# Side-chain replacements in a nanobody against nitrogen regulatory protein P-II

The target, nitrogen regulatory protein P-II: MNEEPNVLITAFIKPNMEGHVVKALHDLPEFPGFTIDRIRGQGRGRGAGGQFHATEYNFSYQEHLQMQIVCREAISGEICSRIARAAWTGSKGDGIIFTQVVKNFLRIRTDGKQGGAPE

The starting nanobody, numbered sequentially rather than by an antibody scheme: QVQLQESGGGLVEAGGSLRLSCLGSGLFNSLNFDGWFRQAPGKEREFVASISRSGRDTNYADSVKGRFTISRDNAKNTVYLQMSSLKPEDTAVYYCAGMKLFSPAVWGQGTQVTVSS

Computed backbone of the complex, before any changes:
Amino acid sequence: MNEEPNVLITAFIKPNMEGHVVKALHDLPEFPGFTIDRIRGQGRGRGAGGQFHATEYNFSYQEHLQMQIVCREAISGEICSRIARAAWTGSKGDGIIFTQVVKNFLRIRTDGKQGGAPE
Amino acid sequence: QVQLQESGGGLVEAGGSLRLSCLGSGLFNSLNFDGWFRQAPGKEREFVASISRSGRDTNYADSVKGRFTISRDNAKNTVYLQMSSLKPEDTAVYYCAGMKLFSPAVWGQGTQVTVSS
Repeated sequence: MNEEPNVLITAFIKPNMEGHVVKALHDLPEFPGFTIDRIRGQGRGRGAGGQFHATEYNFSYQEHLQMQIVCREAISGEICSRIARAAWTGSKGDGIIFTQVVKNFLRIRTDGKQGGAPE
Repeated sequence: QVQLQESGGGLVEAGGSLRLSCLGSGLFNSLNFDGWFRQAPGKEREFVASISRSGRDTNYADSVKGRFTISRDNAKNTVYLQMSSLKPEDTAVYYCAGMKLFSPAVWGQGTQVTVSS
């Protein structure tokens, strides 16, 4: 059995785009699964003329959703494209997507002797 | 490099129709998806519609659903926005945009659409 590289896709998207992104992922021929976490942060646009202001509300964060998907590298491009298009509003704070190589992968309900493909 | 050039804007009466075209050049076929945005005076740029590279998947802003249709002809490197039942509120500069993953978006220069009452 040939082992394919696995990747972790991480996307930070606007919370109001969650439904669009989830629908786009369900429309895939093979649904990859995902996990979601709510996060807060300040984007790079806080520089000169940004919204960060030194007053009592210096803790004004923007909420985003962090979505994570582990998948085979061969399908990761299509997954990233669907997320990016579904989350696209053209405005500041649309978010980011990045990928990382997954060195080892284990499905917990397997016998655990050898790693396998995600799914 | 990818360059995008819009055309088809103009003055039209309310209830009328226009078709906008976005001609891509250079590495246009490397884009993953394309879309239309618009910006009215004094307002932020807003999403209008998007289309996948295959042309099979589309999204629309609620304000234009049922009135606007995005489409593409990949043989001509062109993305279209068919606008029908136009309203004065649709008056804006319309921008074509394209996205290649992990690269900055590519924007056209915009075309003015003015809808008179």

All structures and outcomes described here were predicted by computation, and none was checked by experiment.

## 1. F33S and D34L

With F33S and D34L in CDR1, the first candidate ranked far worse than the starting design, which remained the template for further changes. Binder F33 had rested against target A84, R85 and W88, while D34 only grazed W88. The candidate could not be placed reliably on the target. Losing the aromatic ring was a plausible cause, though the replacements were not separated.

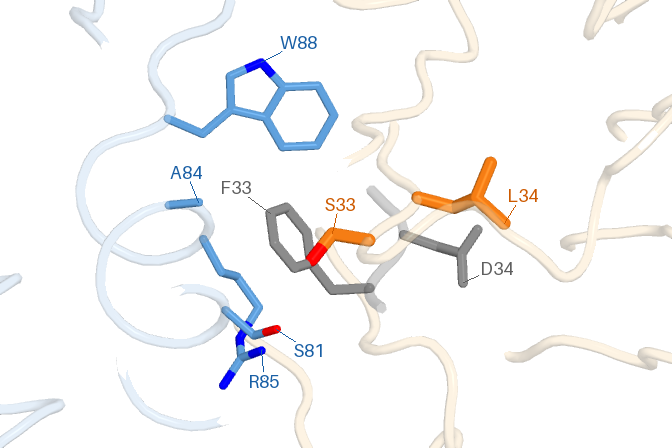
F33S and D34L beside target S81, A84, R85 and W88, with old side chains gray, new ones orange and target residues blue. Dashes in these pictures mark polar contacts in a single prediction; only those that persist from model to model count as bonds in the text.

## 2. F33I and S50F

Computed binding went down sharply with F33I and the CDR2 replacement S50F, and no dependable complex emerged. Isoleucine kept position 33 hydrophobic but lacked a flat ring, while phenylalanine added bulk where a small serine had met target R85. Either could have spoiled the fit.

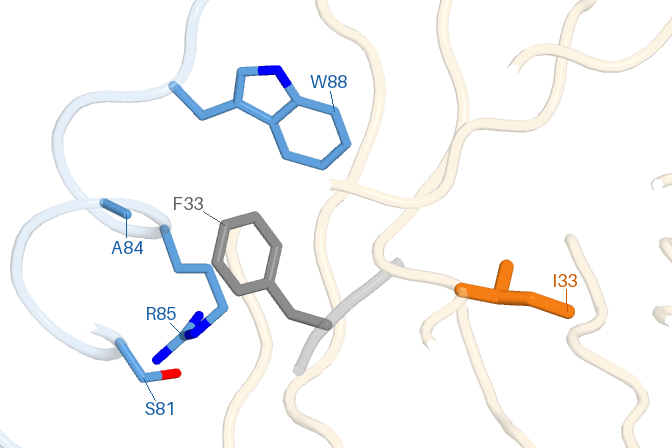
F33I, laid onto the template's pose, near target S81, A84, R85 and W88.

## 3. N59I, L101R and F102H

Combining N59I, L101R and F102H gave much lower predicted affinity and left the binding position uncertain. In CDR3, L101 had lain against target C80 and S81, whereas binder N59 and F102 made only marginal contacts. Putting a charge in place of that leucine may have been costly, but its effect was not isolated.

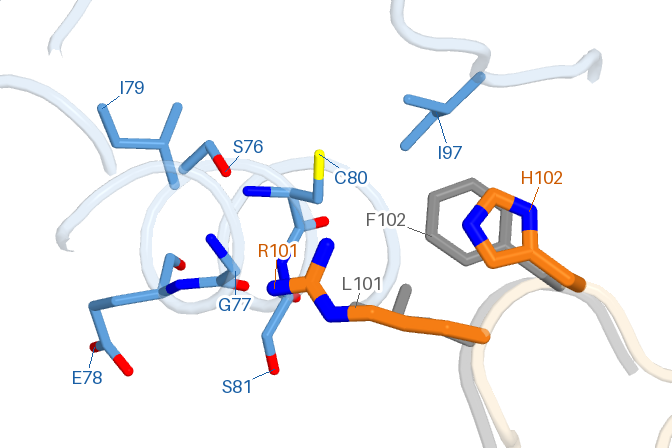
L101R and F102H, superimposed on the template's pose, near target G77, C80, S81 and I97.

## 4. N32Y

On its own, N32Y was expected to hurt greatly. The CDR1 asparagine had only brushed target S81, yet tyrosine left no credible bound arrangement. So faint a contact did not explain the loss.

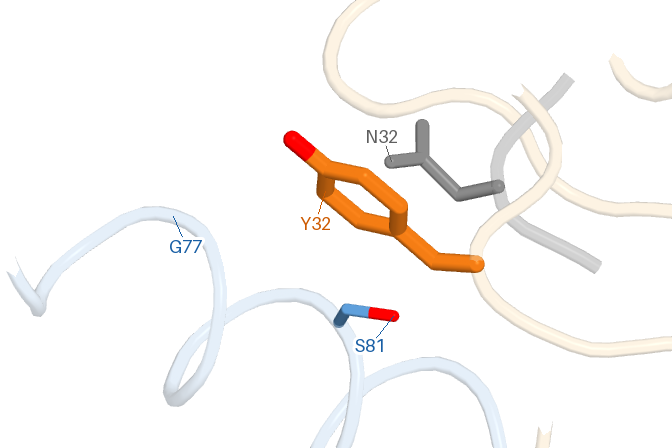
N32Y beside target G77 and S81.

## 5. D34N and S52Q

The candidate carrying D34N and S52Q ranked better and became the template. In CDR2, S52 had scarcely reached target R85; the longer glutamine hydrogen-bonded to S81 and R85 and leaned against R82 and R85. Binder position 34 stayed at the fringe of target W88. The glutamine's reach was a plausible but unproven source of the gain, which came even though binder D57 now sat near the similarly charged target D27.

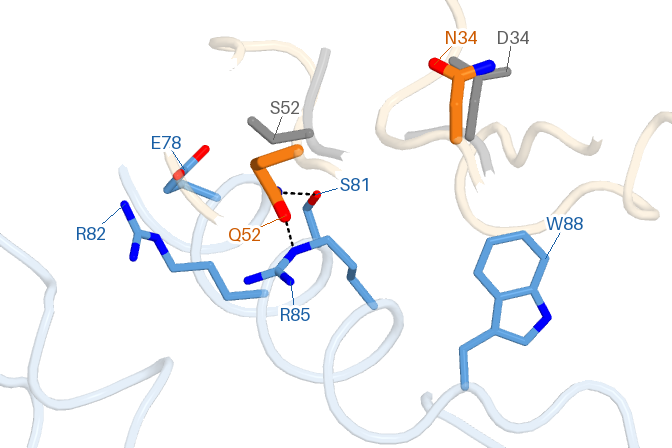
S52Q and D34N with target S81, R82, R85 and W88.

## 6. F102I

Predicted affinity was far lower after F102I. The CDR3 phenylalanine had made only glancing contact with target I97, but with isoleucine the nanobody had no reliable placement. The position may have needed a broad ring, although its contacts gave little sign of that.

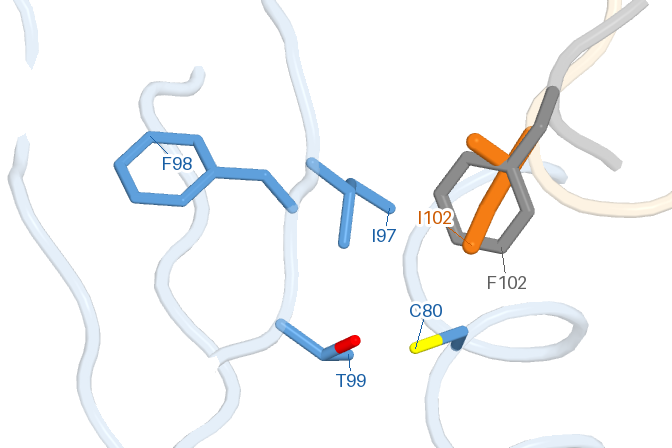
F102I near target C80, I97, F98 and T99.

## 7. N59G and F102W

Computed binding went up with N59G and F102W, and both were carried forward. The larger tryptophan settled against target C80 on a helix and I97 and T99 on a strand, suggesting that it filled space phenylalanine had left open. Glycine removed a CDR2 side chain that had only skimmed the target, and may also have contributed.

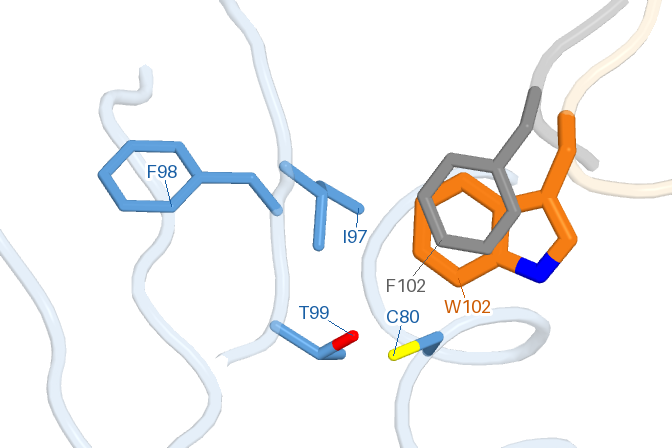
F102W near target C80, I97, F98 and T99.

## 8. T58P and G98Y

Together, T58P and G98Y ranked far worse. Before and after, these positions lay at the margins of target R85 and W88, respectively. Elsewhere, binder Q52 lost its hydrogen bonds to target S81 and R85, and binder F33 lost contact with S81, although binder S50 and D57 gained backbone hydrogen bonds with R85. A rigid proline or a bulky tyrosine may have shifted the loops.

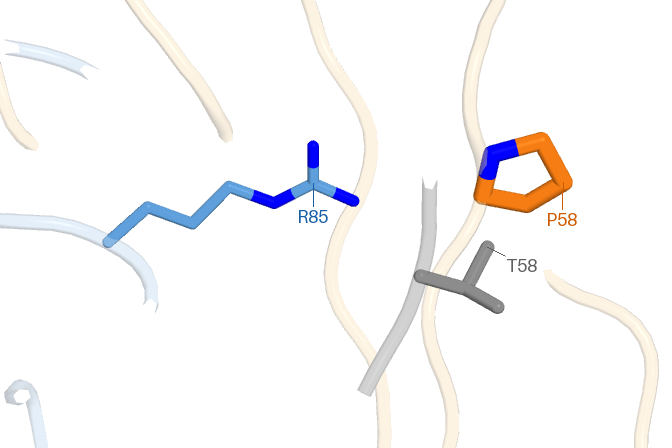
T58P beside target R85.

## 9. F33M

The single replacement F33M sent computed binding steeply down. The template's ring had touched target S81, A84, R85 and W88, and methionine yielded no trustworthy complex. This isolated position 33 and suggested that hydrophobicity was insufficient there without phenylalanine's flat, rigid shape.

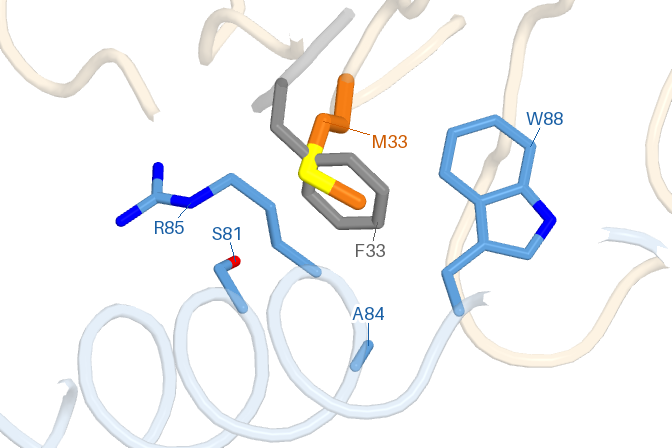
F33M with target S81, A84, R85 and W88.

## 10. D57G

D57G left predicted affinity about the same and was not adopted. The CDR2 aspartate had formed a salt bridge with target R82 while lying near the negative target D27. Glycine removed both attraction and repulsion, which may have roughly cancelled.

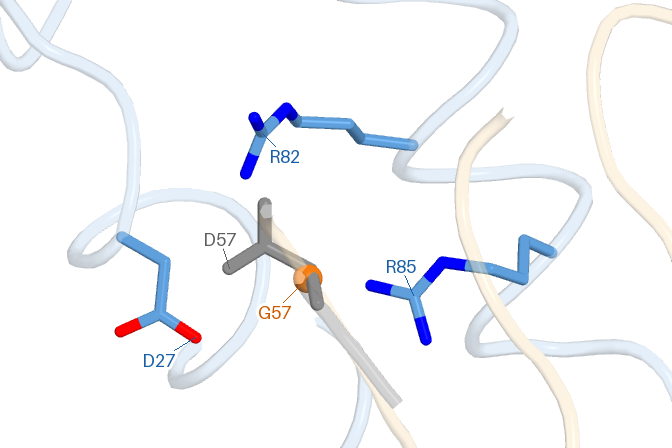
D57G near target D27, R82 and R85.

## 11. Q52S and D57Y

Pairing Q52S with D57Y was expected to hurt. Serine gave up the hydrogen bonds to target S81 and R85, and binder F33 lost its contact with S81. Tyrosine traded the salt bridge for a hydrogen bond to target R82 and contact with D27 and R82, apparently too little compensation.

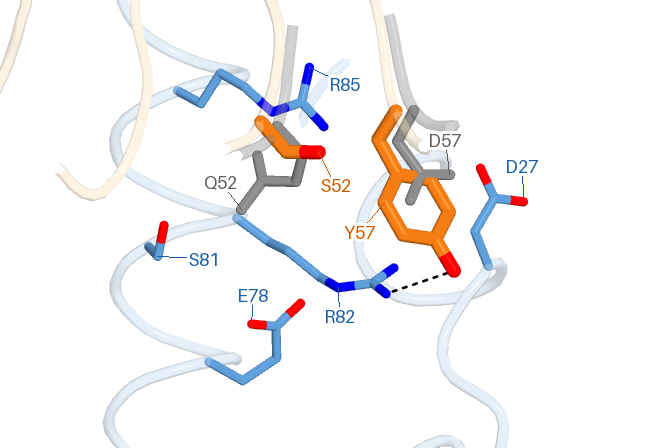
D57Y and Q52S with target D27, S81, R82 and R85.

## 12. G35A, I51V and Q52G

Predicted affinity was higher with G35A, I51V and Q52G, and this candidate became the template. Alanine's methyl group in CDR1 met target W88, as did binder A105, while position 51 stayed peripheral. Glycine gave up the hydrogen bonds of Q52, but binder D57 gained a salt bridge with target R85 and was no longer close to target D27. Closer packing and better charge pairing may have outweighed the lost bonds, though no single replacement could be credited.

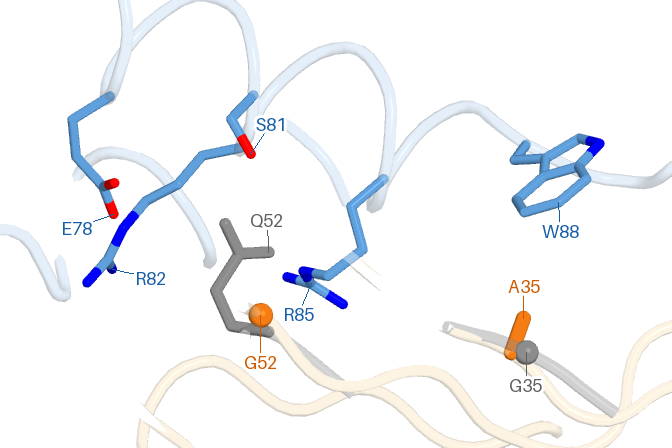
Q52G and G35A with target S81, R82, R85 and W88.

## 13. D57E and G59Y

The candidate with D57E and G59Y ranked far worse. Glutamate kept the salt bridges to target R82 and R85 but brought its charge near target E78. Tyrosine lay against target A24 and R85, while binder S50 lost a hydrogen bond to R85 and binder L101 lost contact with S81. Repulsion, crowding around R85, or both may have been responsible.

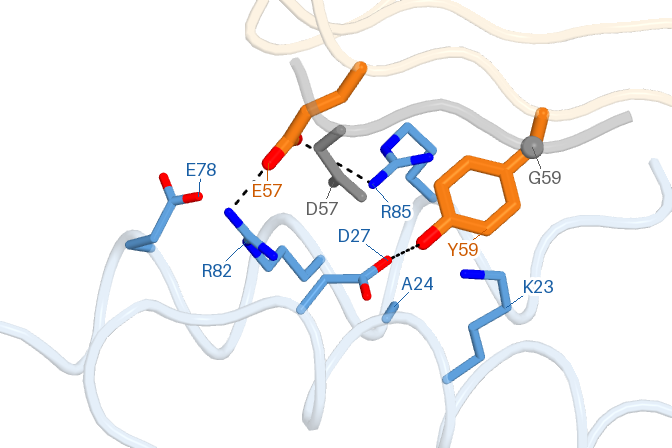
D57E and G59Y near target A24, E78, R82 and R85.

## 14. G52N, T58M and G59S

Computed binding held roughly steady with G52N, T58M and G59S, so the template was kept. All three CDR2 positions remained on the outskirts of target R85. Binder D57 exchanged its packing against R82 and R85 for a backbone hydrogen bond with R85, and binder W102 and W107 reached target F98 and G90, respectively. Gains and losses seemed to balance.

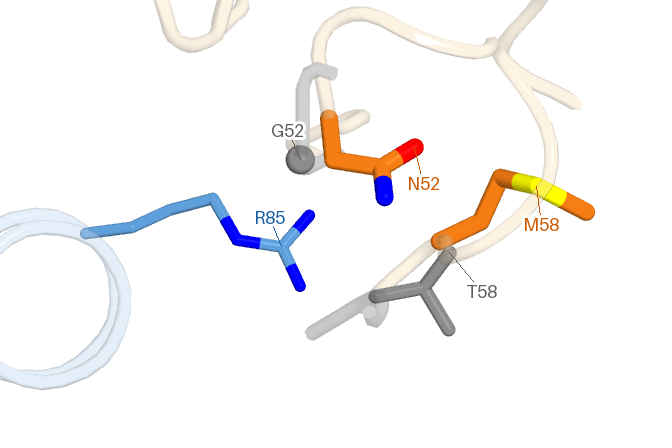
G52N and T58M beside target R85.

## 15. F33E and W102L

F33E with W102L made predicted affinity much lower, and no convincing complex was found. Both replacements removed aromatic rings, one from beside target S81, A84, R85 and W88, the other from C80, I97 and T99. Earlier candidates suggested that either loss could matter.

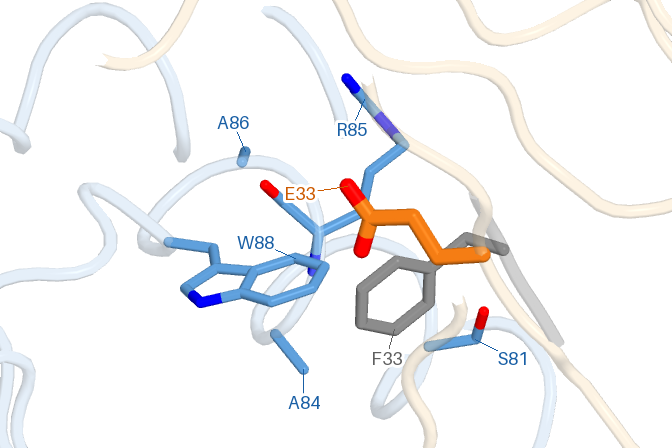
F33E, overlaid on the template's pose, near target S81, A84, R85 and W88.

## 16. M99V

M99V was expected to help, and it joined the template. Both side chains at this CDR3 position lay against target W88, so the contacts did not explain the gain. Valine, being shorter and less flexible, may have offered similar packing while losing less freedom on binding.

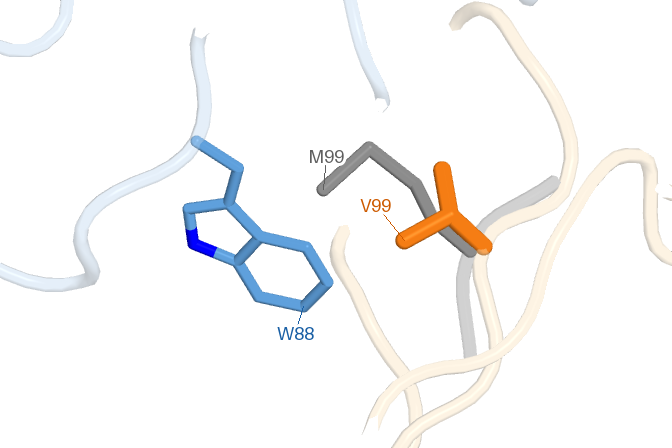
M99V beside target W88.

## 17. N32D and G59N

With N32D and G59N, the design ranked worse. Position 32 still only grazed target S81. The restored N59 hydrogen-bonded to target R85, while binder S50 lost its own bond to that arginine. This may have been a poor exchange, though the new charge at position 32 could also have mattered.

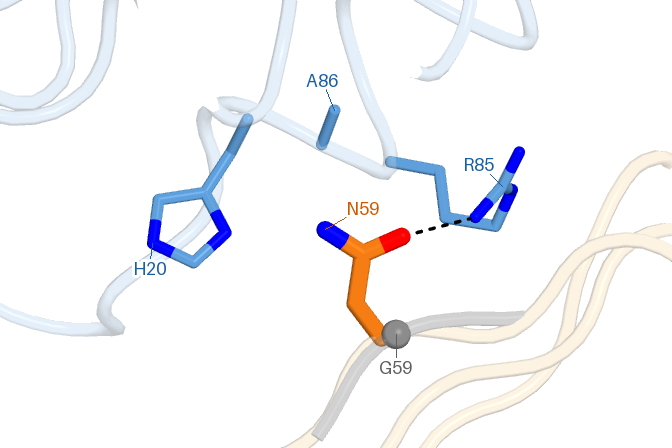
G59N near target H20, R85 and A86.

## 18. F33E

Computed binding went far down with F33E alone, leaving no reliable placement. Although target R85 offered a positive charge nearby, glutamate apparently could not replace the ring's contact with A84, R85 and W88. Burying a carboxylate there would probably also have been costly.

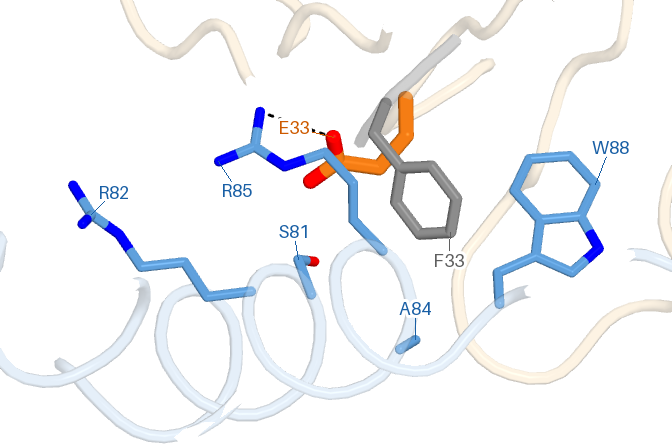
F33E with target S81, R82, A84, R85 and W88.

## 19. S50L

S50L ranked far worse, and its bound arrangement was uncertain. Serine had sat against target R85 and hydrogen-bonded to it. Leucine lacked the hydroxyl and needed more room, as did the phenylalanine tried earlier, suggesting a tight, polar site.

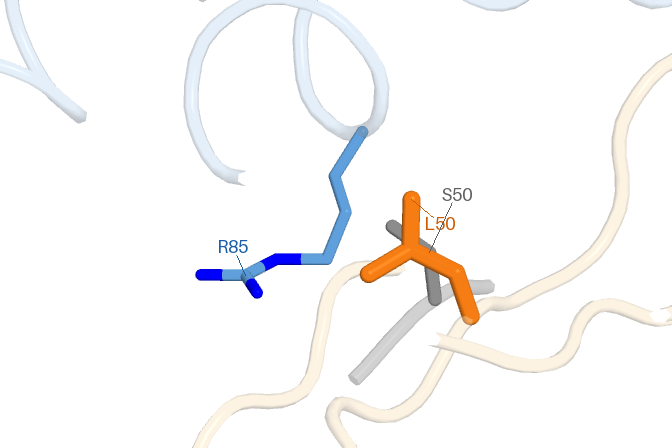
S50L beside target R85.

## What the predictions favored

Candidate 16 was the best design overall and ranked far better than the start. It carried D34N, G35A, I51V, S52G, N59G, M99V and F102W.

Its sequence: QVQLQESGGGLVEAGGSLRLSCLGSGLFNSLNFNAWFRQAPGKEREFVASVGRSGRDTGYADSVKGRFTISRDNAKNTVYLQMSSLKPEDTAVYYCAGVKLWSPAVWGQGTQVTVSS

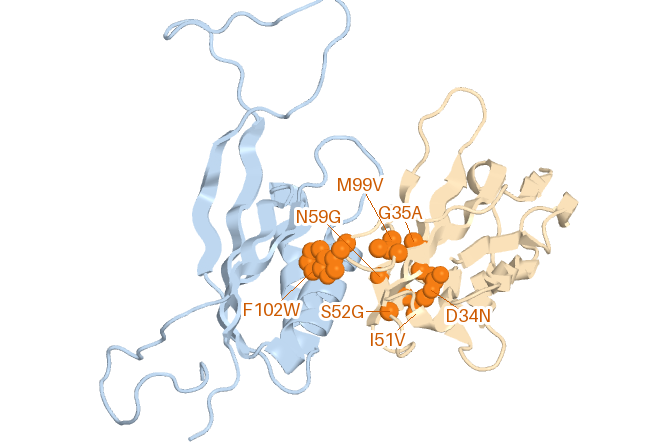
The final complex, with the target pale blue, the binder pale orange and side chains that differ from the start as orange spheres.

The predictions favored a hydrophobic enclosure for target W88, formed by binder F33, A35, A97, V99 and A105 with framework F37 and W107. Binder F37 and F47 also covered target T89. Position 33 called for phenylalanine, since every candidate that replaced it ranked far worse, and position 99 did better with valine than methionine. Around target C80, the favored designs had leucine at binder position 101 and a large aromatic residue at 102, where tryptophan extended to target I97 and T99.

Near target R82 and R85, the predictions preferred compact CDR2 residues: a hydrogen-bonding serine at 50, a salt-bridging aspartate at 57, and glycine at 52 and 59, though asparagine at 52 with serine at 59 was tolerated. They argued against losing the aromatic side chains at 33 or 102 and against adding bulk at 32 or 50. New contacts were no guarantee of higher predicted affinity, particularly when they displaced existing hydrogen bonds to R85.